# Minibinder changes against 6-carboxy-5,6,7,8-tetrahydropterin synthase

The target is bacterial 6-carboxy-5,6,7,8-tetrahydropterin synthase.

Target sequence: MPYELKIETAFAAAHNLLNYCGQCENLHGHNWKIEIYVQGSELDKSGMLIDFKILKDHTNTILDVLDHTYLNELPIFTDKSPSSELIAEYIFIELEKMLSELPVQVKKIVAWESEKAAASFFR

Starting binder sequence: GEEEAARAAEESLEELFKAKSWDEFFYLGVLYIARLVEYISDEDMENFLRQVEEIAKDPEYRDDMEFLRKLAEKAMRKLKAQ

Modelled complex:
Amino acid sequence: MPYELKIETAFAAAHNLLNYCGQCENLHGHNWKIEIYVQGSELDKSGMLIDFKILKDHTNTILDVLDHTYLNELPIFTDKSPSSELIAEYIFIELEKMLSELPVQVKKIVAWESEKAAASFFR
Amino acid sequence: GEEEAARAAEESLEELFKAKSWDEFFYLGVLYIARLVEYISDEDMENFLRQVEEIAKDPEYRDDMEFLRKLAEKAMRKLKAQ
Repeated sequence: MPYELKIETAFAAAHNLLNYCGQCENLHGHNWKIEIYVQGSELDKSGMLIDFKILKDHTNTILDVLDHTYLNELPIFTDKSPSSELIAEYIFIELEKMLSELPVQVKKIVAWESEKAAASFFR
Repeated sequence: GEEEAARAAEESLEELFKAKSWDEFFYLGVLYIARLVEYISDEDMENFLRQVEEIAKDPEYRDDMEFLRKLAEKAMRKLKAQ
């Protein structure tokens, strides 16, 4: 697919990862930087794969579910560790649903847990 | 049930005010809001947020307390929207 768009956004949430005893080190607020890659071959009459504003609005709707919550208590993470990997996967799947009627595919979601560490989800 | 959750909310607030450190207060505060927001009285929420503001005077913990305040506001907003 010859066209790819990227946007970056962020959210903040509390989480802890389950360890071998069902507890994790410390719980504290955490900022994730999120990169969204979408791709496709078909441009609209304005020459856009998708309007960046529409892509950002859809992404923000998904992130509003996560932002300023305790991720471990969200139904989507019941009995799961809300890791950067699972966060990336969740965003990918939800954005796929929102874009399903458009000639555009979600290519990859990258969730940065720090400036030097990220997890990605892609098909 | 509801009666057990309401009792847990009262007990959790008491434990919050006995926290030995601001890291412990933050941890207990996240759980207090995330698990029990439906059962926190207006008075207890006000008392909790007042303590959050007091701790926020320490620059080391200001960002954590700001997060905790916003977490509480969002939880309350979601509860009222039901």

All structures and outcomes described here are computed predictions, not experimental measurements.

Trial 1. The change is L to Y at position 36, in the binder's second helix, where the leucine has no steady contact with the target. The variant is predicted to bind the target better and becomes the parent sequence. Y36 makes no steady contact either, but binder L71 now packs against target H68. Any benefit is probably indirect, perhaps a shift in how the helices sit.

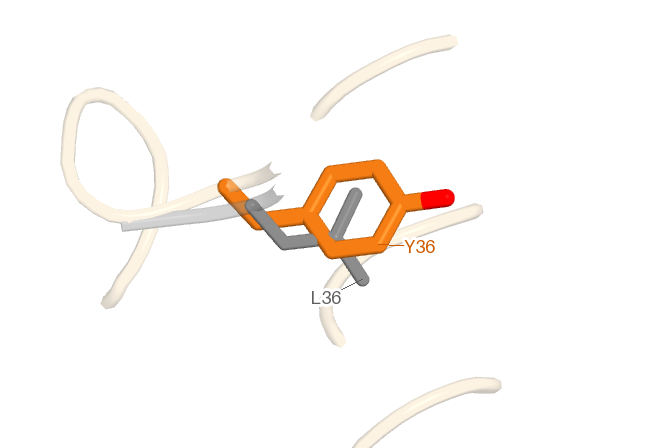
L to Y at position 36, with the old side chain gray and the new one orange; target residues, blue in the close-ups, are too distant to appear here. Dashes in these pictures mark polar contacts in a single prediction; the text counts only contacts that most of the models share.

Trial 2. The changes are Y to F at position 27, in the second helix, and F to L at position 67, in the fourth. Binder Y27 rests on target L27, while F67 lies against target A12, A13, A14 and H68. The pair is predicted to weaken binding greatly, and the parent sequence stays. The variant has no reliable placement on the target. Losing the broad ring at 67 is a plausible cause, but the two changes are not separated.

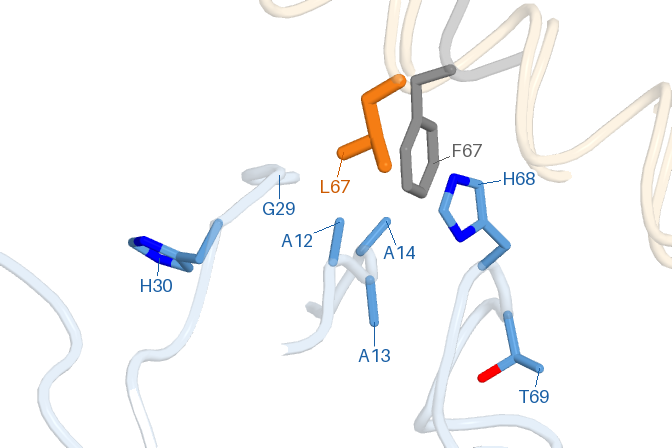
F to L at position 67, with target A12 to A14, G29, H30, H68 and T69.

Trial 3. This trial combines R to I at position 35 with K to A at position 74. Binder R35 forms a salt bridge with target E73, and K74, in the fourth helix, hydrogen bonds to the backbone of target D64 and D67. The expected effect on affinity is strongly detrimental, so neither is kept. No dependable complex emerges. Neither new side chain can make those polar interactions, and either loss could be responsible.

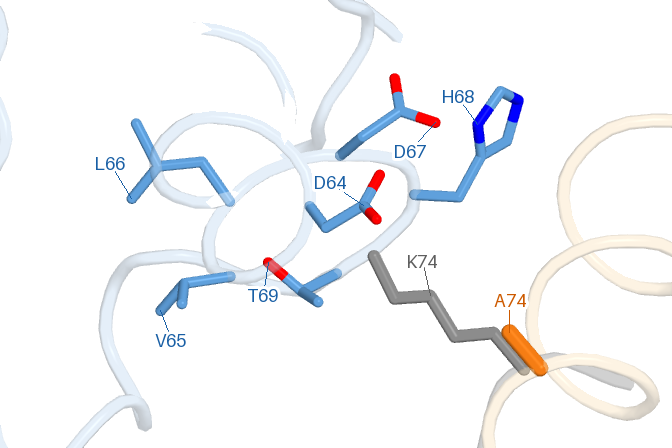
K to A at position 74, overlaid on the parent's pose beside target D64 to T69.

Trial 4. Y to F at position 27 is paired with L to F at position 31, both in the second helix. The old residues touch target L27 and Y70, respectively. The computed verdict is reduced binding, and the parent sequence is retained. Each phenylalanine keeps its predecessor's partner, but binder L71 loses target H68. Extra bulk at 31 may shift the binder, or the missing hydroxyl at 27 may matter.

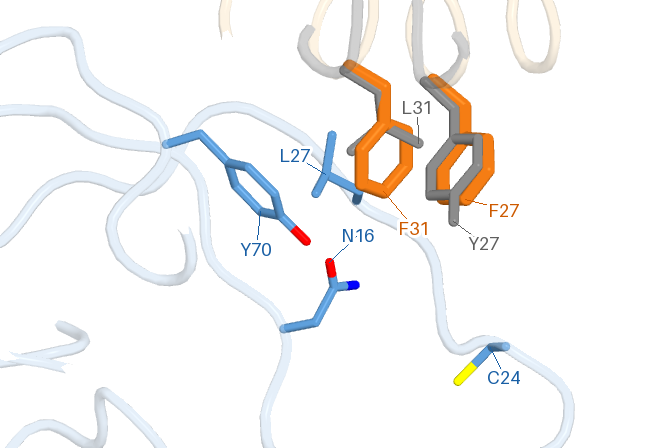
Y to F at position 27 and L to F at position 31, with target N16, C24, L27 and Y70.

Trial 5. The change is F to M at position 67, where the binder's ring covers target A12 to A14 and H68. In the model, the binder appears to bind less tightly, so F67 stays. Methionine still reaches A12, A13 and H68 but misses A14. Alanines offer only a methyl group and backbone, a surface that a flat, rigid ring probably covers better than a flexible chain.

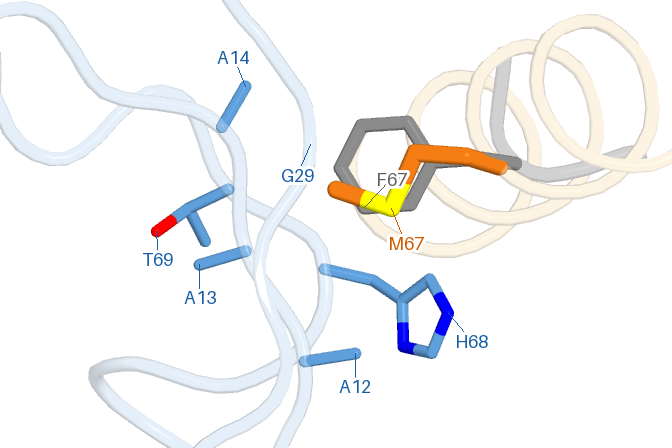
F to M at position 67, with target A12 to A14, G29, H68 and T69.

Trial 6. The change is L to M at position 31, where the binder's leucine leans on target Y70. The predicted association with the target seems to hold, and the parent sequence keeps its leucine. M31 packs against the same tyrosine, suggesting that either medium-sized aliphatic side chain can serve here.

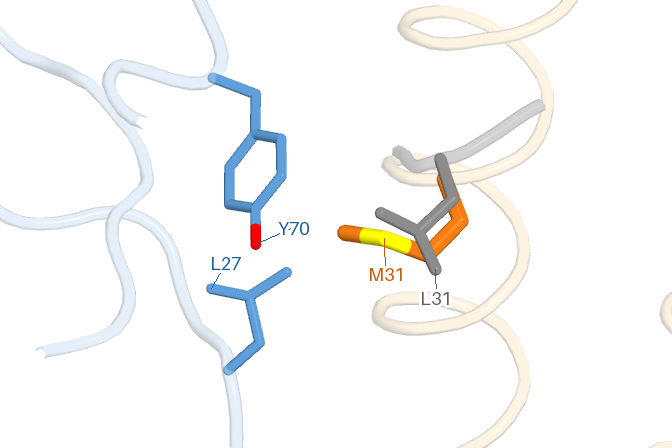
L to M at position 31, with target L27 and Y70.

Trial 7. The change is F to Y at position 67, the binder residue lying across target A12 to A14 and H68. The variant is predicted to bind far worse and is not carried forward. Its position on the target is uncertain. Tyrosine adds only a hydroxyl, so the site may lack room beyond the ring's tip or a partner for a buried polar group.

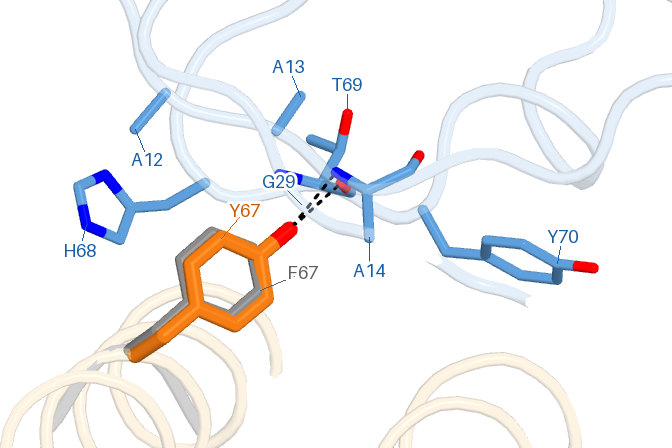
F to Y at position 67, with target A12 to A14, G29 and H68 to Y70.

Trial 8. The change is R to L at position 35, where the binder's arginine packs and pairs with target E73. This weakens predicted binding, and R35 remains. Leucine only grazes E73. Binder L31 gains contact with target L27, but binder F26 loses that residue and binder L71 loses target H68. The likely cost is the salt bridge, which a shorter, uncharged side chain cannot supply.

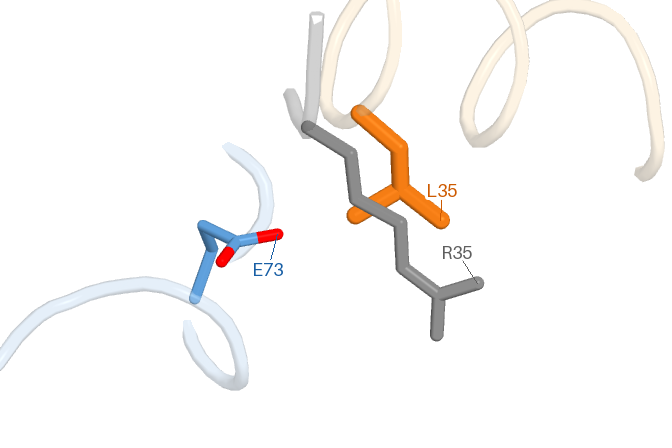
R to L at position 35, with target E73.

Trial 9. The changes are L to Y at position 31 and K to R at position 70. Binder L31 touches target Y70, and binder K70, in the fourth helix, lies along target H68. The expected effect on affinity is severely detrimental, and both are dropped. The model cannot settle on a bound arrangement. Both replacements are bulkier and could crowd the interface, but neither can be singled out.

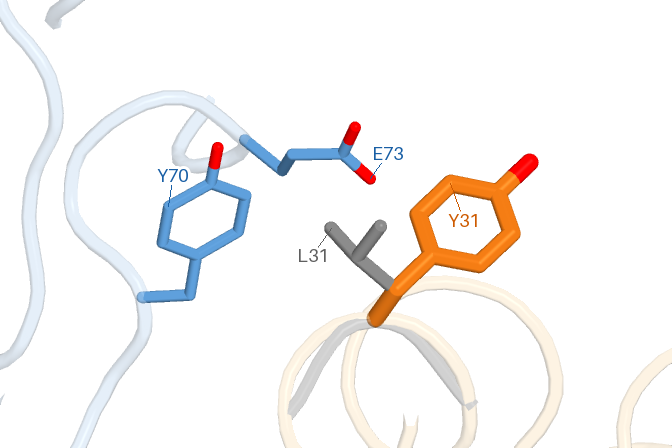
L to Y at position 31, overlaid on the parent's pose beside target Y70 and E73.

Trial 10. The change is L to M at position 71, in the fourth helix, where the leucine meets target H68 and T69. The computed verdict is improved binding, and M71 joins the parent sequence. Methionine keeps those contacts and extends to target Y70, while binder V30 packs against target A14. A longer, unbranched chain probably follows this target loop more closely.

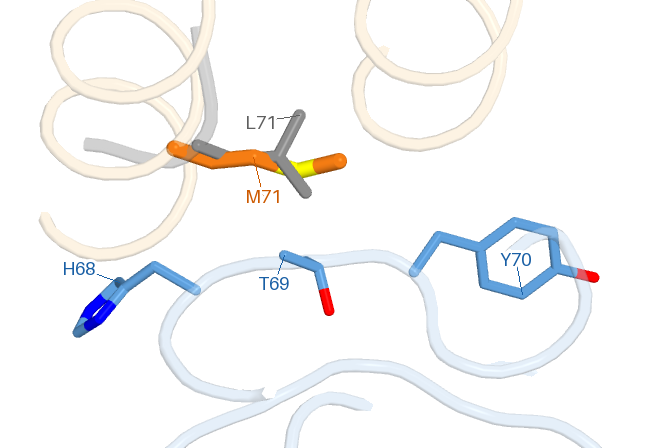
L to M at position 71, with target H68, T69 and Y70.

Trial 11. L to F at position 31 is combined with F to L at position 67. Binder L31 sits against target Y70, and F67 against target A12 to A14 and H68. The modelled binder appears to bind much less tightly, so the parent sequence stands. Yet F31 touches target L27 as well as Y70, L67 adds target G29, and binder K74 picks up target H68 and T69. These contacts do not explain the result, though each change also featured in an earlier unfavorable pair.

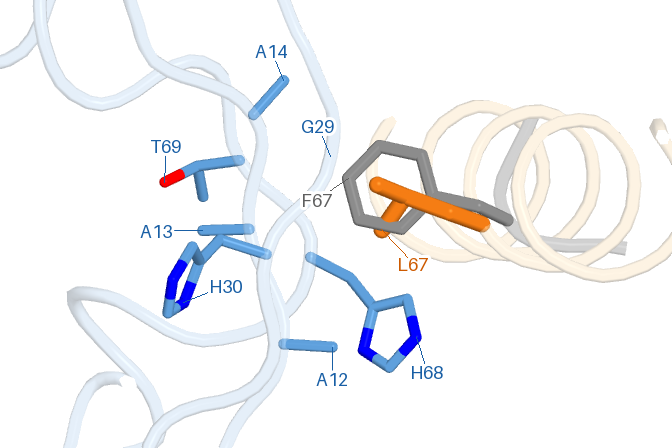
F to L at position 67, with target A12 to A14, G29, H30, H68 and T69.

Trial 12. The change is M to F at position 71, where the binder's methionine runs along target H68, T69 and Y70. The predicted association seems to deteriorate sharply, and M71 is kept. No trustworthy binding mode is found. Since leucine and methionine both fit, the ring is probably too wide or too rigid for this space.

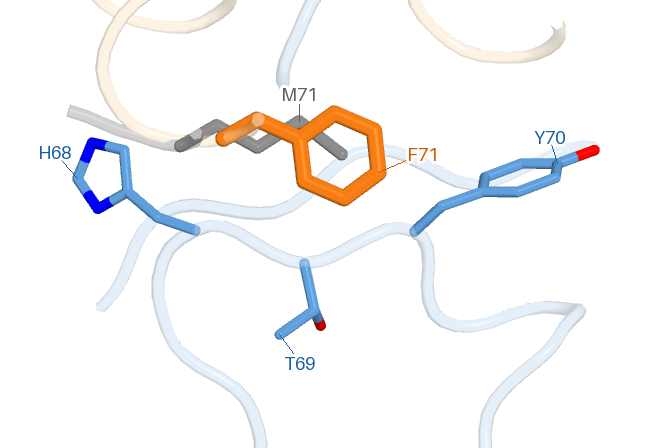
M to F at position 71, with target H68, T69 and Y70.

Trial 13. The change is W to G at position 22, a second-helix residue with no lasting target contact. The variant is predicted to bind about as well, and the parent sequence is unchanged. Glycine makes no steady contact either. Tolerance of so large a deletion suggests that this side chain contributes little to the modelled interface.

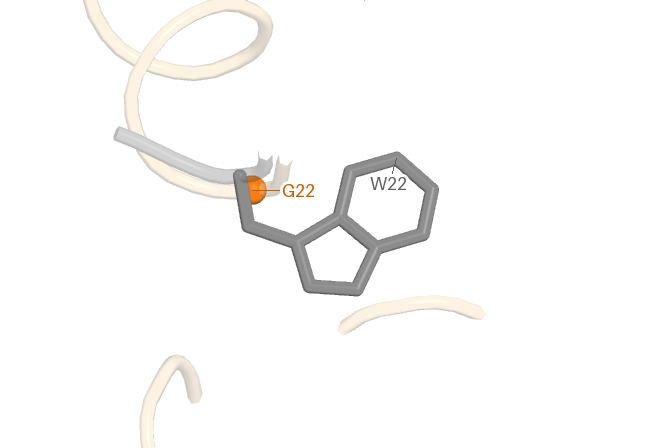
W to G at position 22, with no target residue near enough to draw.

Trial 14. The changes are Q to G at position 51, in the third helix, and A to S at position 75, in the fourth. Neither old residue consistently touches the target. Together they weaken predicted binding and are set aside. The new residues also lack steady contacts, so the interface offers no explanation. Both favor helices less than the residues they replace, which may loosen the binder's fold.

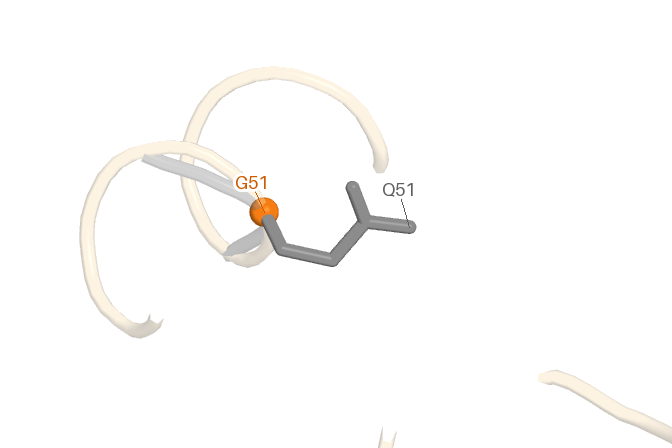
Q to G at position 51, with no target residue near enough to draw.

Trial 15. The change is F to S at position 26, in the second helix, where the ring presses on target L27, H28 and G29. The expected effect on affinity is beneficial, and S26 enters the parent sequence. Serine only brushes L27 and H28, while binder F67 now reaches target G29. The large ring may have crowded this loop, with its removal letting F67 settle in.

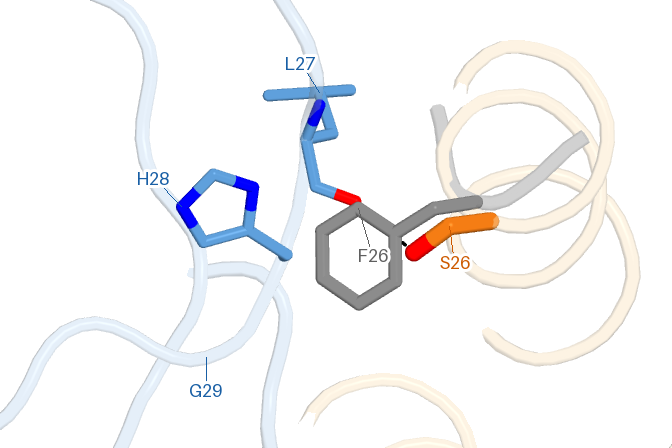
F to S at position 26, with target L27, H28 and G29.

Trial 16. The change is F to K at position 67, whose ring now contacts target A12 to A14, G29 and H68. The computed verdict is greatly reduced binding, so the phenylalanine stays. The variant cannot be placed with confidence. Lysine gives up the flat ring and brings a charge to a largely nonpolar patch, both probably costly.

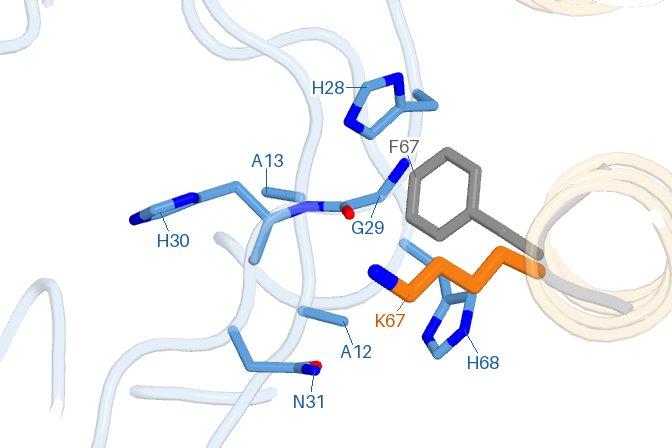
F to K at position 67, overlaid on the parent's pose beside target A12, A13, H28 to N31 and H68.

Trial 17. The change is K to P at position 70, where the binder's lysine rests against target H68. The binder appears to bind far less tightly in the prediction, and the change is discarded. Proline still touches H68 and binder K74 gains target T69, but binder M71 loses T69 and binder L31 loses target L27. Proline cannot donate a backbone hydrogen bond and probably distorts the helix that carries F67, M71 and K74.

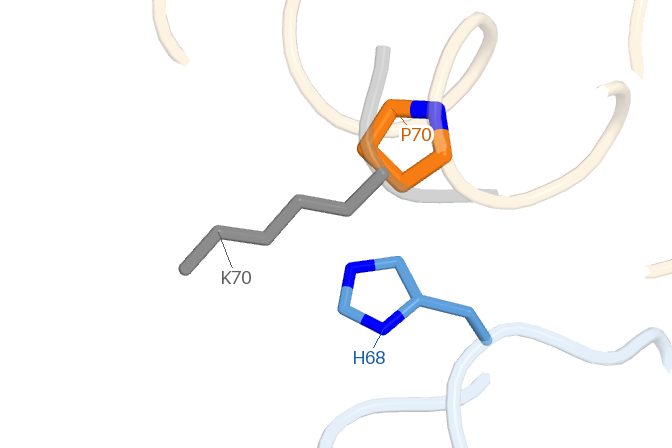
K to P at position 70, with target H68.

Trial 18. The changes are L to A at position 16, in the first helix, and Y to H at position 27. Binder L16 has no steady target contact, and Y27 packs against target L27. The predicted association seems to improve, and both changes are carried forward. A16 also lacks steady contacts, whereas H27 touches target N26 and L27 and hydrogen bonds to the backbone of L27. That bond is a plausible source of the gain, although neither change is tested alone.

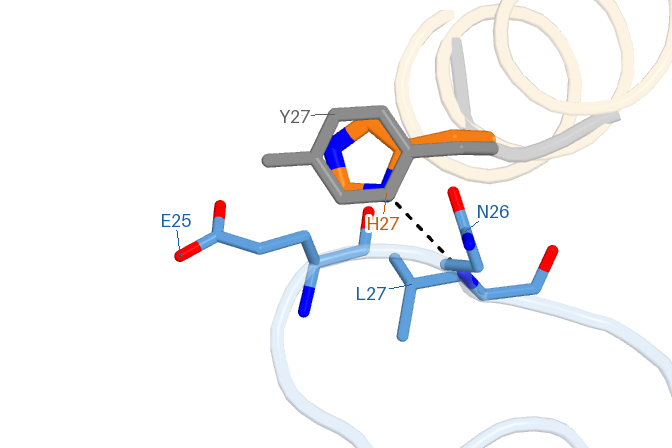
Y to H at position 27, with target E25, N26 and L27.

The best design overall comes from trial 18. It carries L to A at position 16, F to S at position 26, Y to H at position 27, L to Y at position 36 and L to M at position 71. It is predicted to bind far better than the starting binder, with a confidently modelled interface.

Final binder sequence: GEEEAARAAEESLEEAFKAKSWDEFSHLGVLYIARYVEYISDEDMENFLRQVEEIAKDPEYRDDMEFLRKMAEKAMRKLKAQ

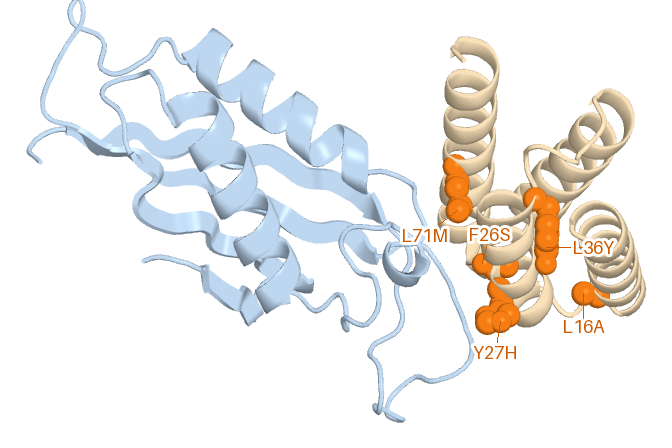
The final complex, with the target pale blue, the binder pale orange and side chains that differ from the start shown as orange spheres.

The predictions favor a binder that meets this target with its second and fourth helices. On the fourth, position 67 wants phenylalanine over target A12 to A14, G29 and H68, and no replacement tried matches it. Position 71 favors methionine against target H68 and T69, with leucine second. Binder K70 lies along target H68, and K74 hydrogen bonds to the backbone of target D64 and D67, although that bond's value is not tested alone. The binder's own D64 touches target H28.

On the second helix, the predictions favor small serine at 26 and, less certainly, histidine at 27, both hydrogen bonding to the backbone of target L27 in the final model. Binder V30, L31 and A34 form a nonpolar patch around target Y70, with leucine or methionine suitable at 31. Position 35 favors arginine to pair with target E73, and tyrosine at 36 seems to help indirectly.

The predictions argue against a hydroxyl, a charge or an aliphatic chain at 67, a bulky ring at 26 or 71, proline at 70 and a nonpolar residue at 35. Aromatic residues at 31 and the helix-weakening pair at 51 and 75 also look unfavorable, though that evidence comes only from combined changes.